Scientist: The target is GDP-mannose 4,6-dehydratase from a Chloroflexota bacterium, possibly just one domain of it.

Target sequence: MTEKFLVTGGAGFTGSHLCEKLVHNGHHVVAIDDLSTGRLENIQHLRPLPNFQFVRETITNLQVLDHLTSEADIVVHR

Starting nanobody, numbered sequentially along the chain: QVQLVESGGGLVQAGGSLRLSCAASGISVSLLVVAWYRQDPGKQRALVARIYIDGSTRYDDSVKGRFTISRDNAKNTVHLQMNSLKPEDTAVYYCNAIDTDTVDYYWGQGTQVTVSS

Every structure and change in binding here is predicted, not measured.

The first mutant is Y105V, in the binder's CDR3, where Tyr105 packs against the target's Met1 and Phe5. True or false: compared with the parent sequence, it changes predicted binding very little.

Colleague: False; predicted binding deteriorates sharply, and no reliable pose emerges. Valine is probably too short to cover the surface that the aromatic ring does.

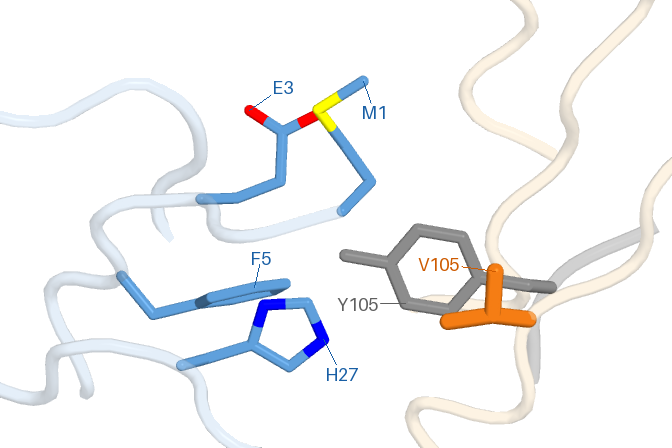
Y105V near target Met1, Glu3, Phe5 and His27, with the old side chain gray, the new one orange and target residues blue. Throughout, dashed lines are the polar contacts of just the one model drawn; only those that persist from model to model count as bonds in the text.

Scientist: The binder's Val34, in CDR1, has no steady contact with the target. Comment on whether V34T favours or disfavours binding.

Colleague: It favours predicted binding, so this mutant becomes the parent sequence. Threonine, similarly shaped but polar, makes no steady contact either, so the contacts don't explain the gain.

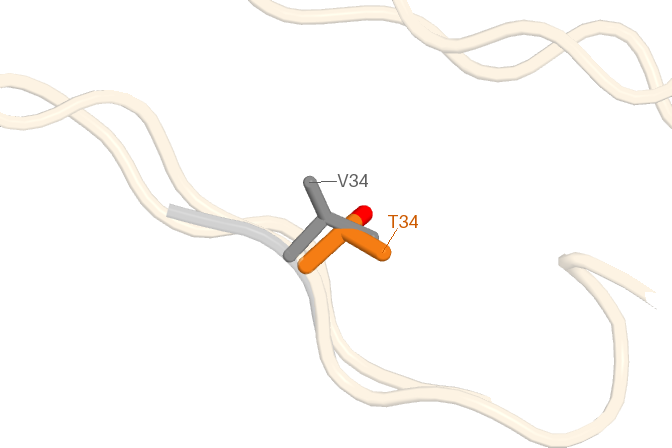
V34T, with no target residue close enough to draw.

Scientist: In CDR3, Asp101 forms a salt bridge and a backbone hydrogen bond with the target's Arg78, while Val103 rests on the target's helical Lys21 and Leu22. What are D101N and V103A together likely to do?

Colleague: Likely diminish binding greatly; the complex cannot be modelled with confidence. One replacement removes a charge and the other trims a hydrophobic side chain, and either could be responsible.

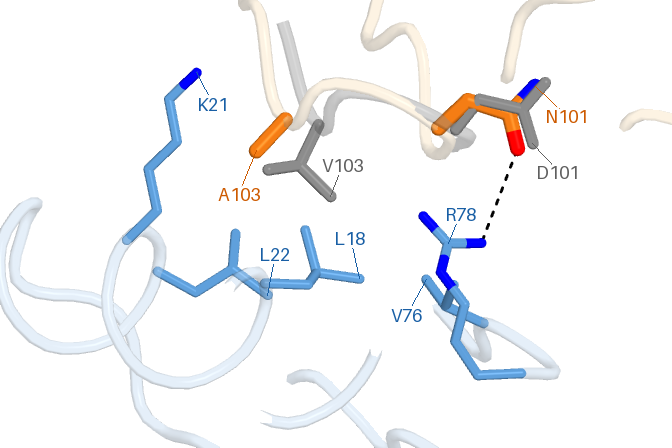
V103A and D101N near target Leu18, Lys21, Leu22, Val76 and Arg78.

Scientist: Is complex formation favoured or disfavoured by V103I alone, at that same contact with Lys21 and Leu22?

Colleague: Disfavoured in the prediction, though less severely, and the pose is uncertain. Isoleucine adds only one carbon, which suggests little spare room against the helix.

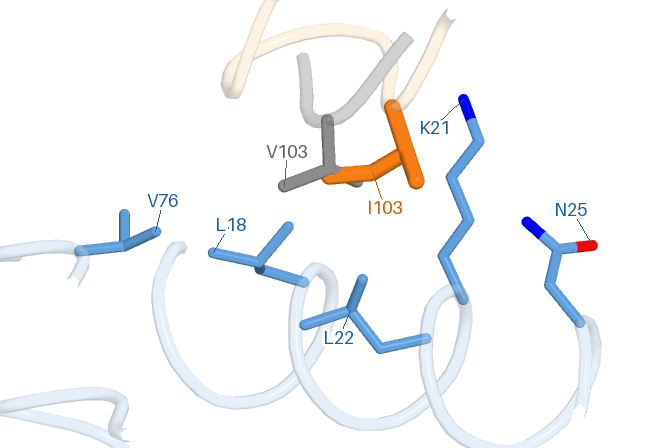
V103I near target Leu18, Lys21, Leu22, Asn25 and Val76.

Scientist: CDR3's Thr100 only grazes the target's Ile74, Val76 and Arg78. True or false: T100W makes little difference to binding.

Colleague: False; predicted binding falls steeply, with no dependable pose. A light contact need not mean free space, and the bulky indole may crowd the target's strand.

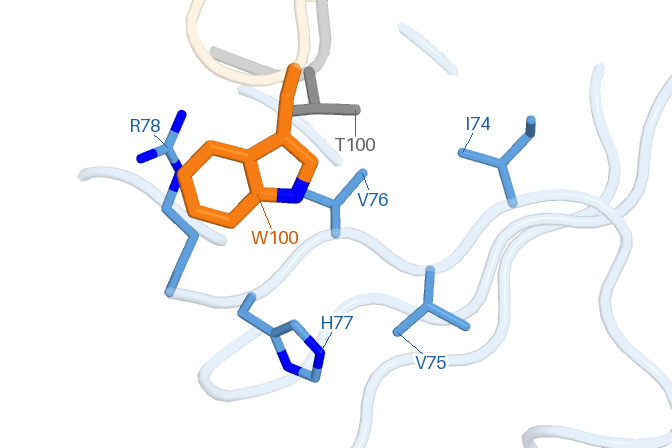
T100W laid onto the parent's pose, beside target Ile74 through Arg78.

Scientist: Back to the binder's Asp101, paired with Arg78, and Val103, against Lys21 and Leu22. Comment on D101Q with V103W.

Colleague: The pair strongly disfavours predicted binding and leaves the placement unresolved. Glutamine cannot form a salt bridge, and tryptophan may be too big for the helix site, but their effects cannot be separated.

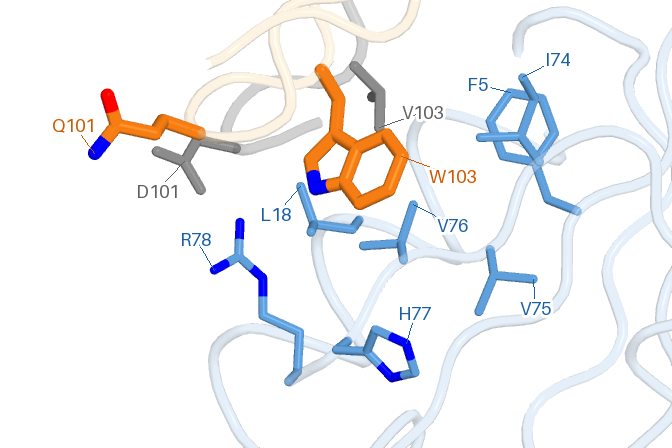
V103W and D101Q laid onto the parent's pose, near target Phe5, Leu18, Val76 and Arg78.

Scientist: Arg58, in CDR2, hydrogen-bonds to the backbone of the target's Ala72. The binder's Tyr105 now packs on Met1, Phe5 and His27 and hydrogen-bonds to Glu3. What are R58N and Y105P likely to do?

Colleague: Likely weaken binding a great deal, with no convincing pose. Proline gives up the aromatic ring and hydroxyl and constrains the backbone, though the shorter asparagine could also contribute.

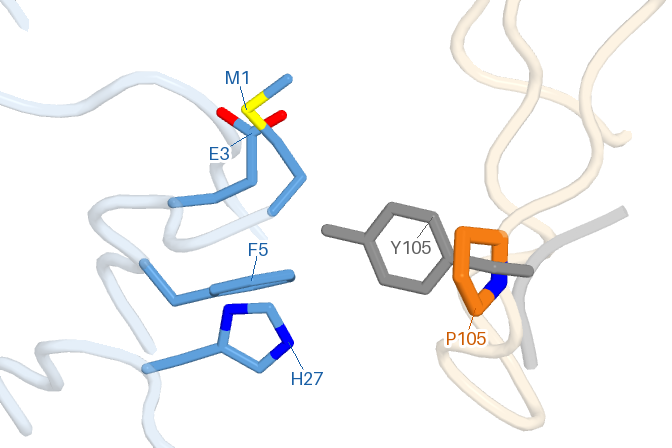
Y105P near target Met1, Glu3, Phe5 and His27.

Scientist: The binder has salt bridges from CDR2's Arg50 to target Glu3, and from CDR3's Asp104 to target Lys21. Is complex formation favoured or disfavoured by R50K with D104L?

Colleague: Heavily disfavoured, the prediction says, and no pose is trustworthy. Leucine cannot pair with Lys21, while lysine keeps arginine's charge but not its hydrogen-bonding geometry. Either loss might matter.

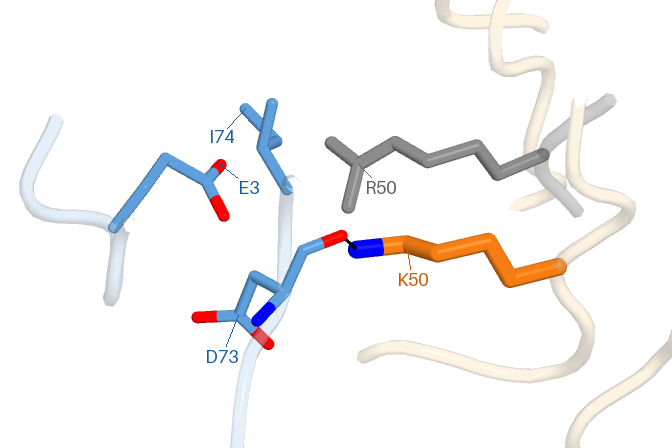
R50K near target Glu3, Asp73 and Ile74.

Scientist: In CDR3, Thr100 brushes Ile74, Val76 and Arg78, and Thr102 makes a backbone hydrogen bond with the target's Lys21. True or false: T100M with T102E leaves binding much the same.

Colleague: False; predicted binding is far poorer, and the pose is in doubt. Glutamate might seem suited to a nearby lysine, but replacing two compact, branched residues with long ones may disturb the loop.

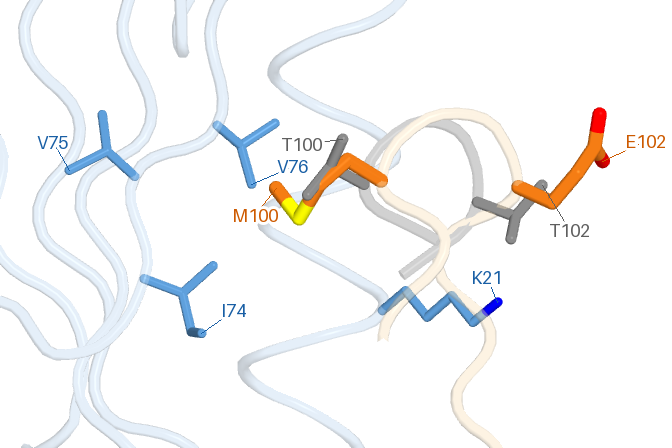
T100M and T102E laid onto the parent's pose, near target Lys21, Ile74, Val75 and Val76.

Scientist: Comment on V103G with Y105H, which alters the binder's contact with Lys21 and Leu22 as well as that with Met1, Glu3, Phe5 and His27.

Colleague: It strongly disfavours predicted binding, and the nanobody finds no settled position. Glycine has no side chain and histidine is smaller and more polar than tyrosine, so both patches plausibly lose packing.

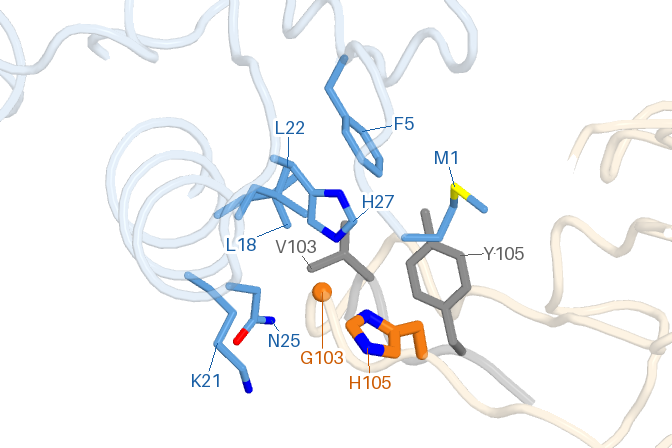
Y105H and V103G near target Met1, Phe5, Leu18, Lys21, Leu22 and His27.

Scientist: What's R50H by itself likely to do, given Arg50's salt bridge to the target's Glu3?

Colleague: Likely diminish binding sharply, without a reliable pose. Histidine is shorter and mostly uncharged at neutral pH, so it probably cannot sustain that bridge.

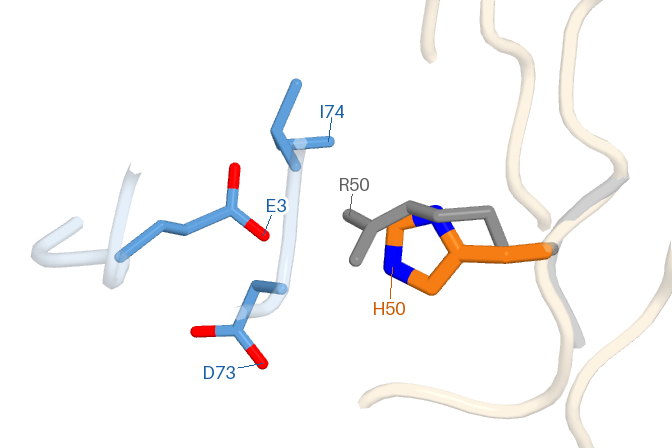
R50H laid onto the parent's pose, near target Glu3, Asp73 and Ile74.

Scientist: CDR2's Tyr52 hydrogen-bonds to the backbone of the target's Asp73. Is complex formation favoured or disfavoured by Y52W?

Colleague: Strongly disfavoured in the model, which offers no firm placement. Tryptophan is still aromatic, but it presumably cannot put a hydrogen-bond donor where tyrosine's hydroxyl sits.

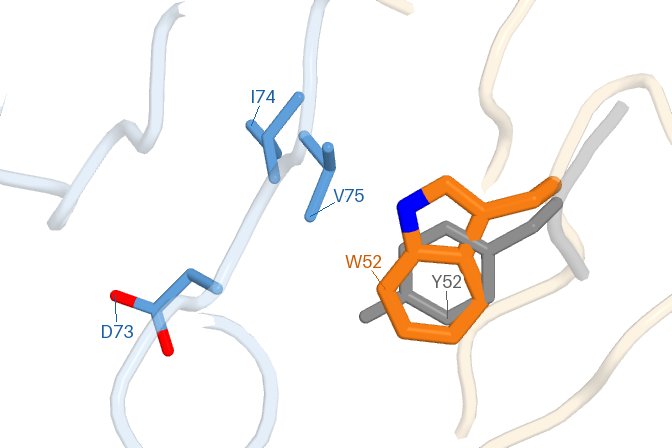
Y52W near target Asp73, Ile74 and Val75.

Scientist: True or false: Y52R, replacing that same partner of the Asp73 backbone, hardly changes binding.

Colleague: False; predicted binding deteriorates greatly, again with an uncertain pose. Arginine has donors to spare, so tyrosine's particular shape and reach seem to count.

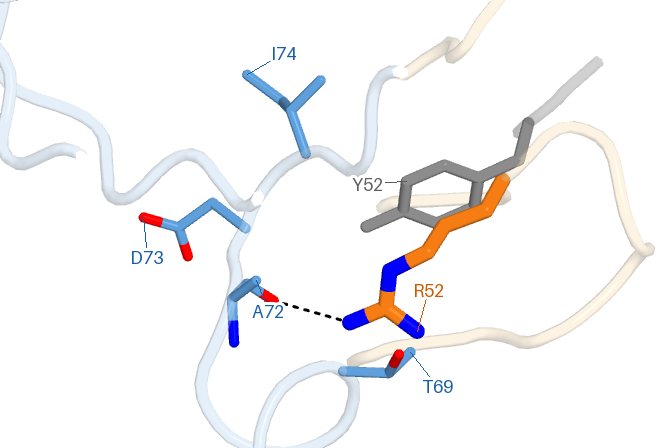
Y52R near target Thr69, Ala72, Asp73 and Ile74.

Scientist: Comment on R58E with Y105F. Arg58 bonds to the target's Ala72 backbone, and Tyr105 lies against Met1, Phe5 and His27 while bonding to Glu3.

Colleague: Together they strongly disfavour predicted binding, and no credible pose appears. Phenylalanine lacks the hydroxyl for Glu3, and glutamate brings negative charge near the target's Asp73. Neither can be singled out.

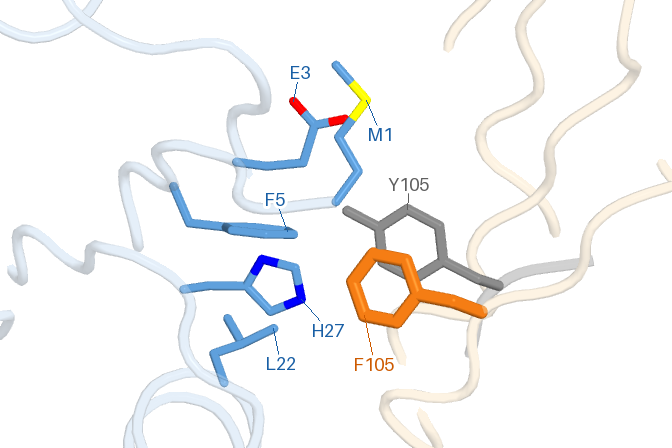
Y105F near target Met1, Glu3, Phe5, Leu22 and His27.

Scientist: What's R50H with D101I likely to do? The old residues form salt bridges with the target's Glu3 and Arg78, respectively.

Colleague: Likely reduce binding severely, with the pose unresolved. R50H alone already predicts a large loss, so this says little about position 101.

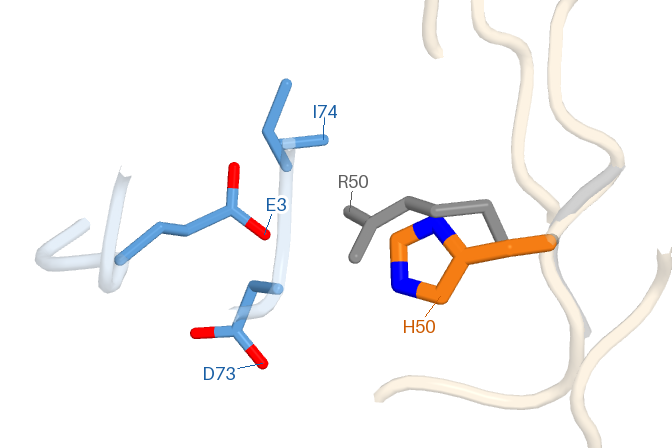
R50H laid onto the parent's pose, beside target Glu3, Asp73 and Ile74.

Scientist: CDR3's Ile98 packs against Ile74 on a target strand. Is complex formation favoured or disfavoured by I98V?

Colleague: Favoured, according to the prediction, and I98V joins V34T in the parent sequence. Valine still packs on Ile74. Being one carbon smaller may ease the fit, though the contacts show no difference.

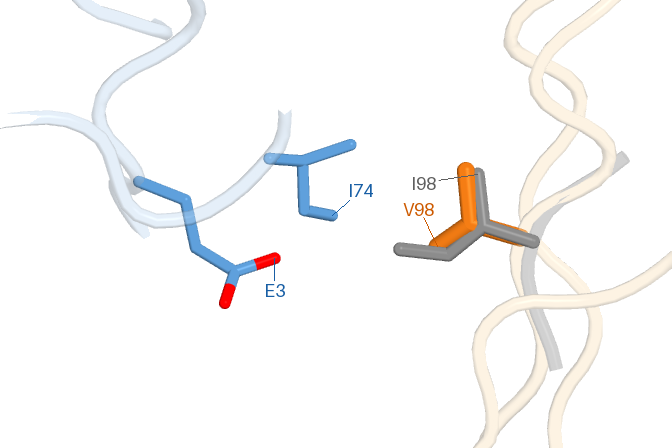
I98V near target Glu3 and Ile74.

Scientist: In this parent, Tyr52 still bonds to the Asp73 backbone. True or false: Y52R changes binding very little here.

Colleague: False; predicted binding drops steeply, but this time there is a pose to read. Arg52 bonds instead to the backbone of target Thr69 and Ala72. The binder's Arg50 gains a salt bridge to Asp73, and Val103 gains contact with Phe5 but leaves Lys21, while Asp101 loses its bridge to Arg78. The interface appears to shift, and the new contacts seemingly don't compensate.

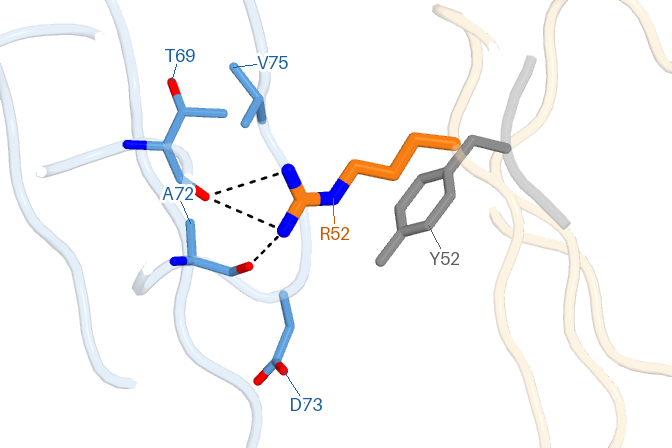
Y52R near target Thr69, Ala72, Asp73 and Val75.

Scientist: CDR1's Leu32 has no steady target contact, and Arg58 now only skims Ala72 and Asp73. Comment on L32F with R58V.

Colleague: The pair favours predicted binding, and both are carried forward. Neither new residue touches the target steadily, but the binder's Tyr37 gains packing on Glu3, Gln44 on Met1, and Arg50 on Ile74. The nanobody may be settling more closely, through either replacement or both.

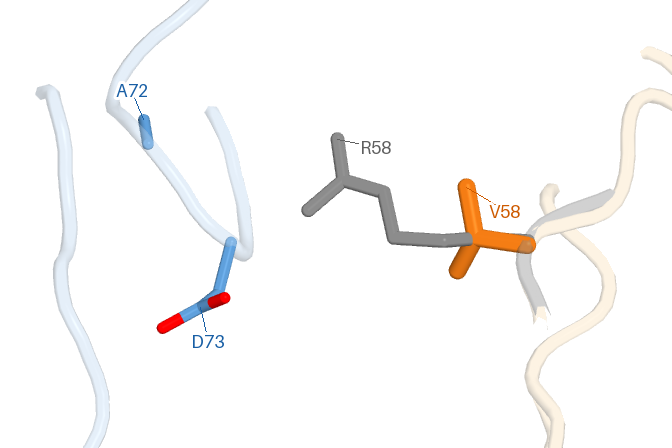
R58V near target Ala72 and Asp73.

Scientist: Arg50 now packs on Ile74 as well as pairing with Glu3. What's R50L likely to do?

Colleague: Likely diminish binding greatly, leaving no dependable pose. Leucine might suit Ile74 but cannot pair with Glu3. Alongside the histidine and lysine mutants, this suggests that arginine's charge and reach are wanted here.

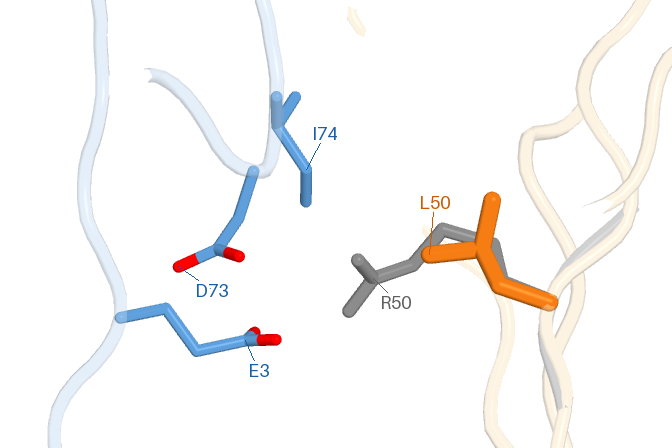
R50L laid onto the parent's pose, near target Glu3, Asp73 and Ile74.

Scientist: Which sequence comes out best overall?

Colleague: The one carrying L32F, V34T, R58V and I98V, which has a confidently modelled interface and far better predicted binding than the start: QVQLVESGGGLVQAGGSLRLSCAASGISVSLFVTAWYRQDPGKQRALVARIYIDGSTVYDDSVKGRFTISRDNAKNTVHLQMNSLKPEDTAVYYCNAVDTDTVDYYWGQGTQVTVSS

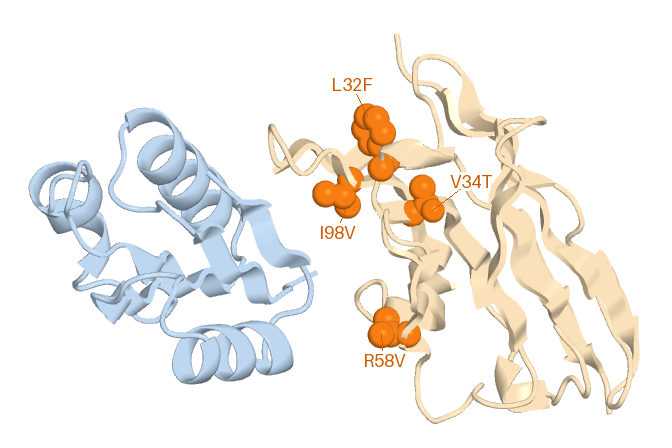
The final complex, with the target pale blue, the binder pale orange and the side chains that differ from the start as orange spheres.

Scientist: So what does this target want from a binder?

Colleague: The predictions favour aromatic cover for the target's N-terminus. The binder's Tyr105 packs on Met1, Glu3, Phe5 and His27, and framework Tyr37, Gln44 and Trp107, themselves untested, also meet Met1. Target Glu3 takes hydrogen bonds from both tyrosines and a salt bridge from Arg50, while the Asp73 backbone prefers tyrosine at binder position 52.

Compact valines suit position 98, against Ile74, and position 103, against Lys21 and Leu22. Lys21 also pairs with the binder's Asp104 and bonds with Thr102, though those two are only ever changed alongside other residues. So is Asp101, whose bridge to Arg78 is not among the final contacts.

The predictions argue against replacing Arg50, Tyr52 or Tyr105, and against adding bulk at 100 or 103. The predicted gains come from a small trim at 98 and from positions with little or no direct contact, leaving the central polar and aromatic residues intact.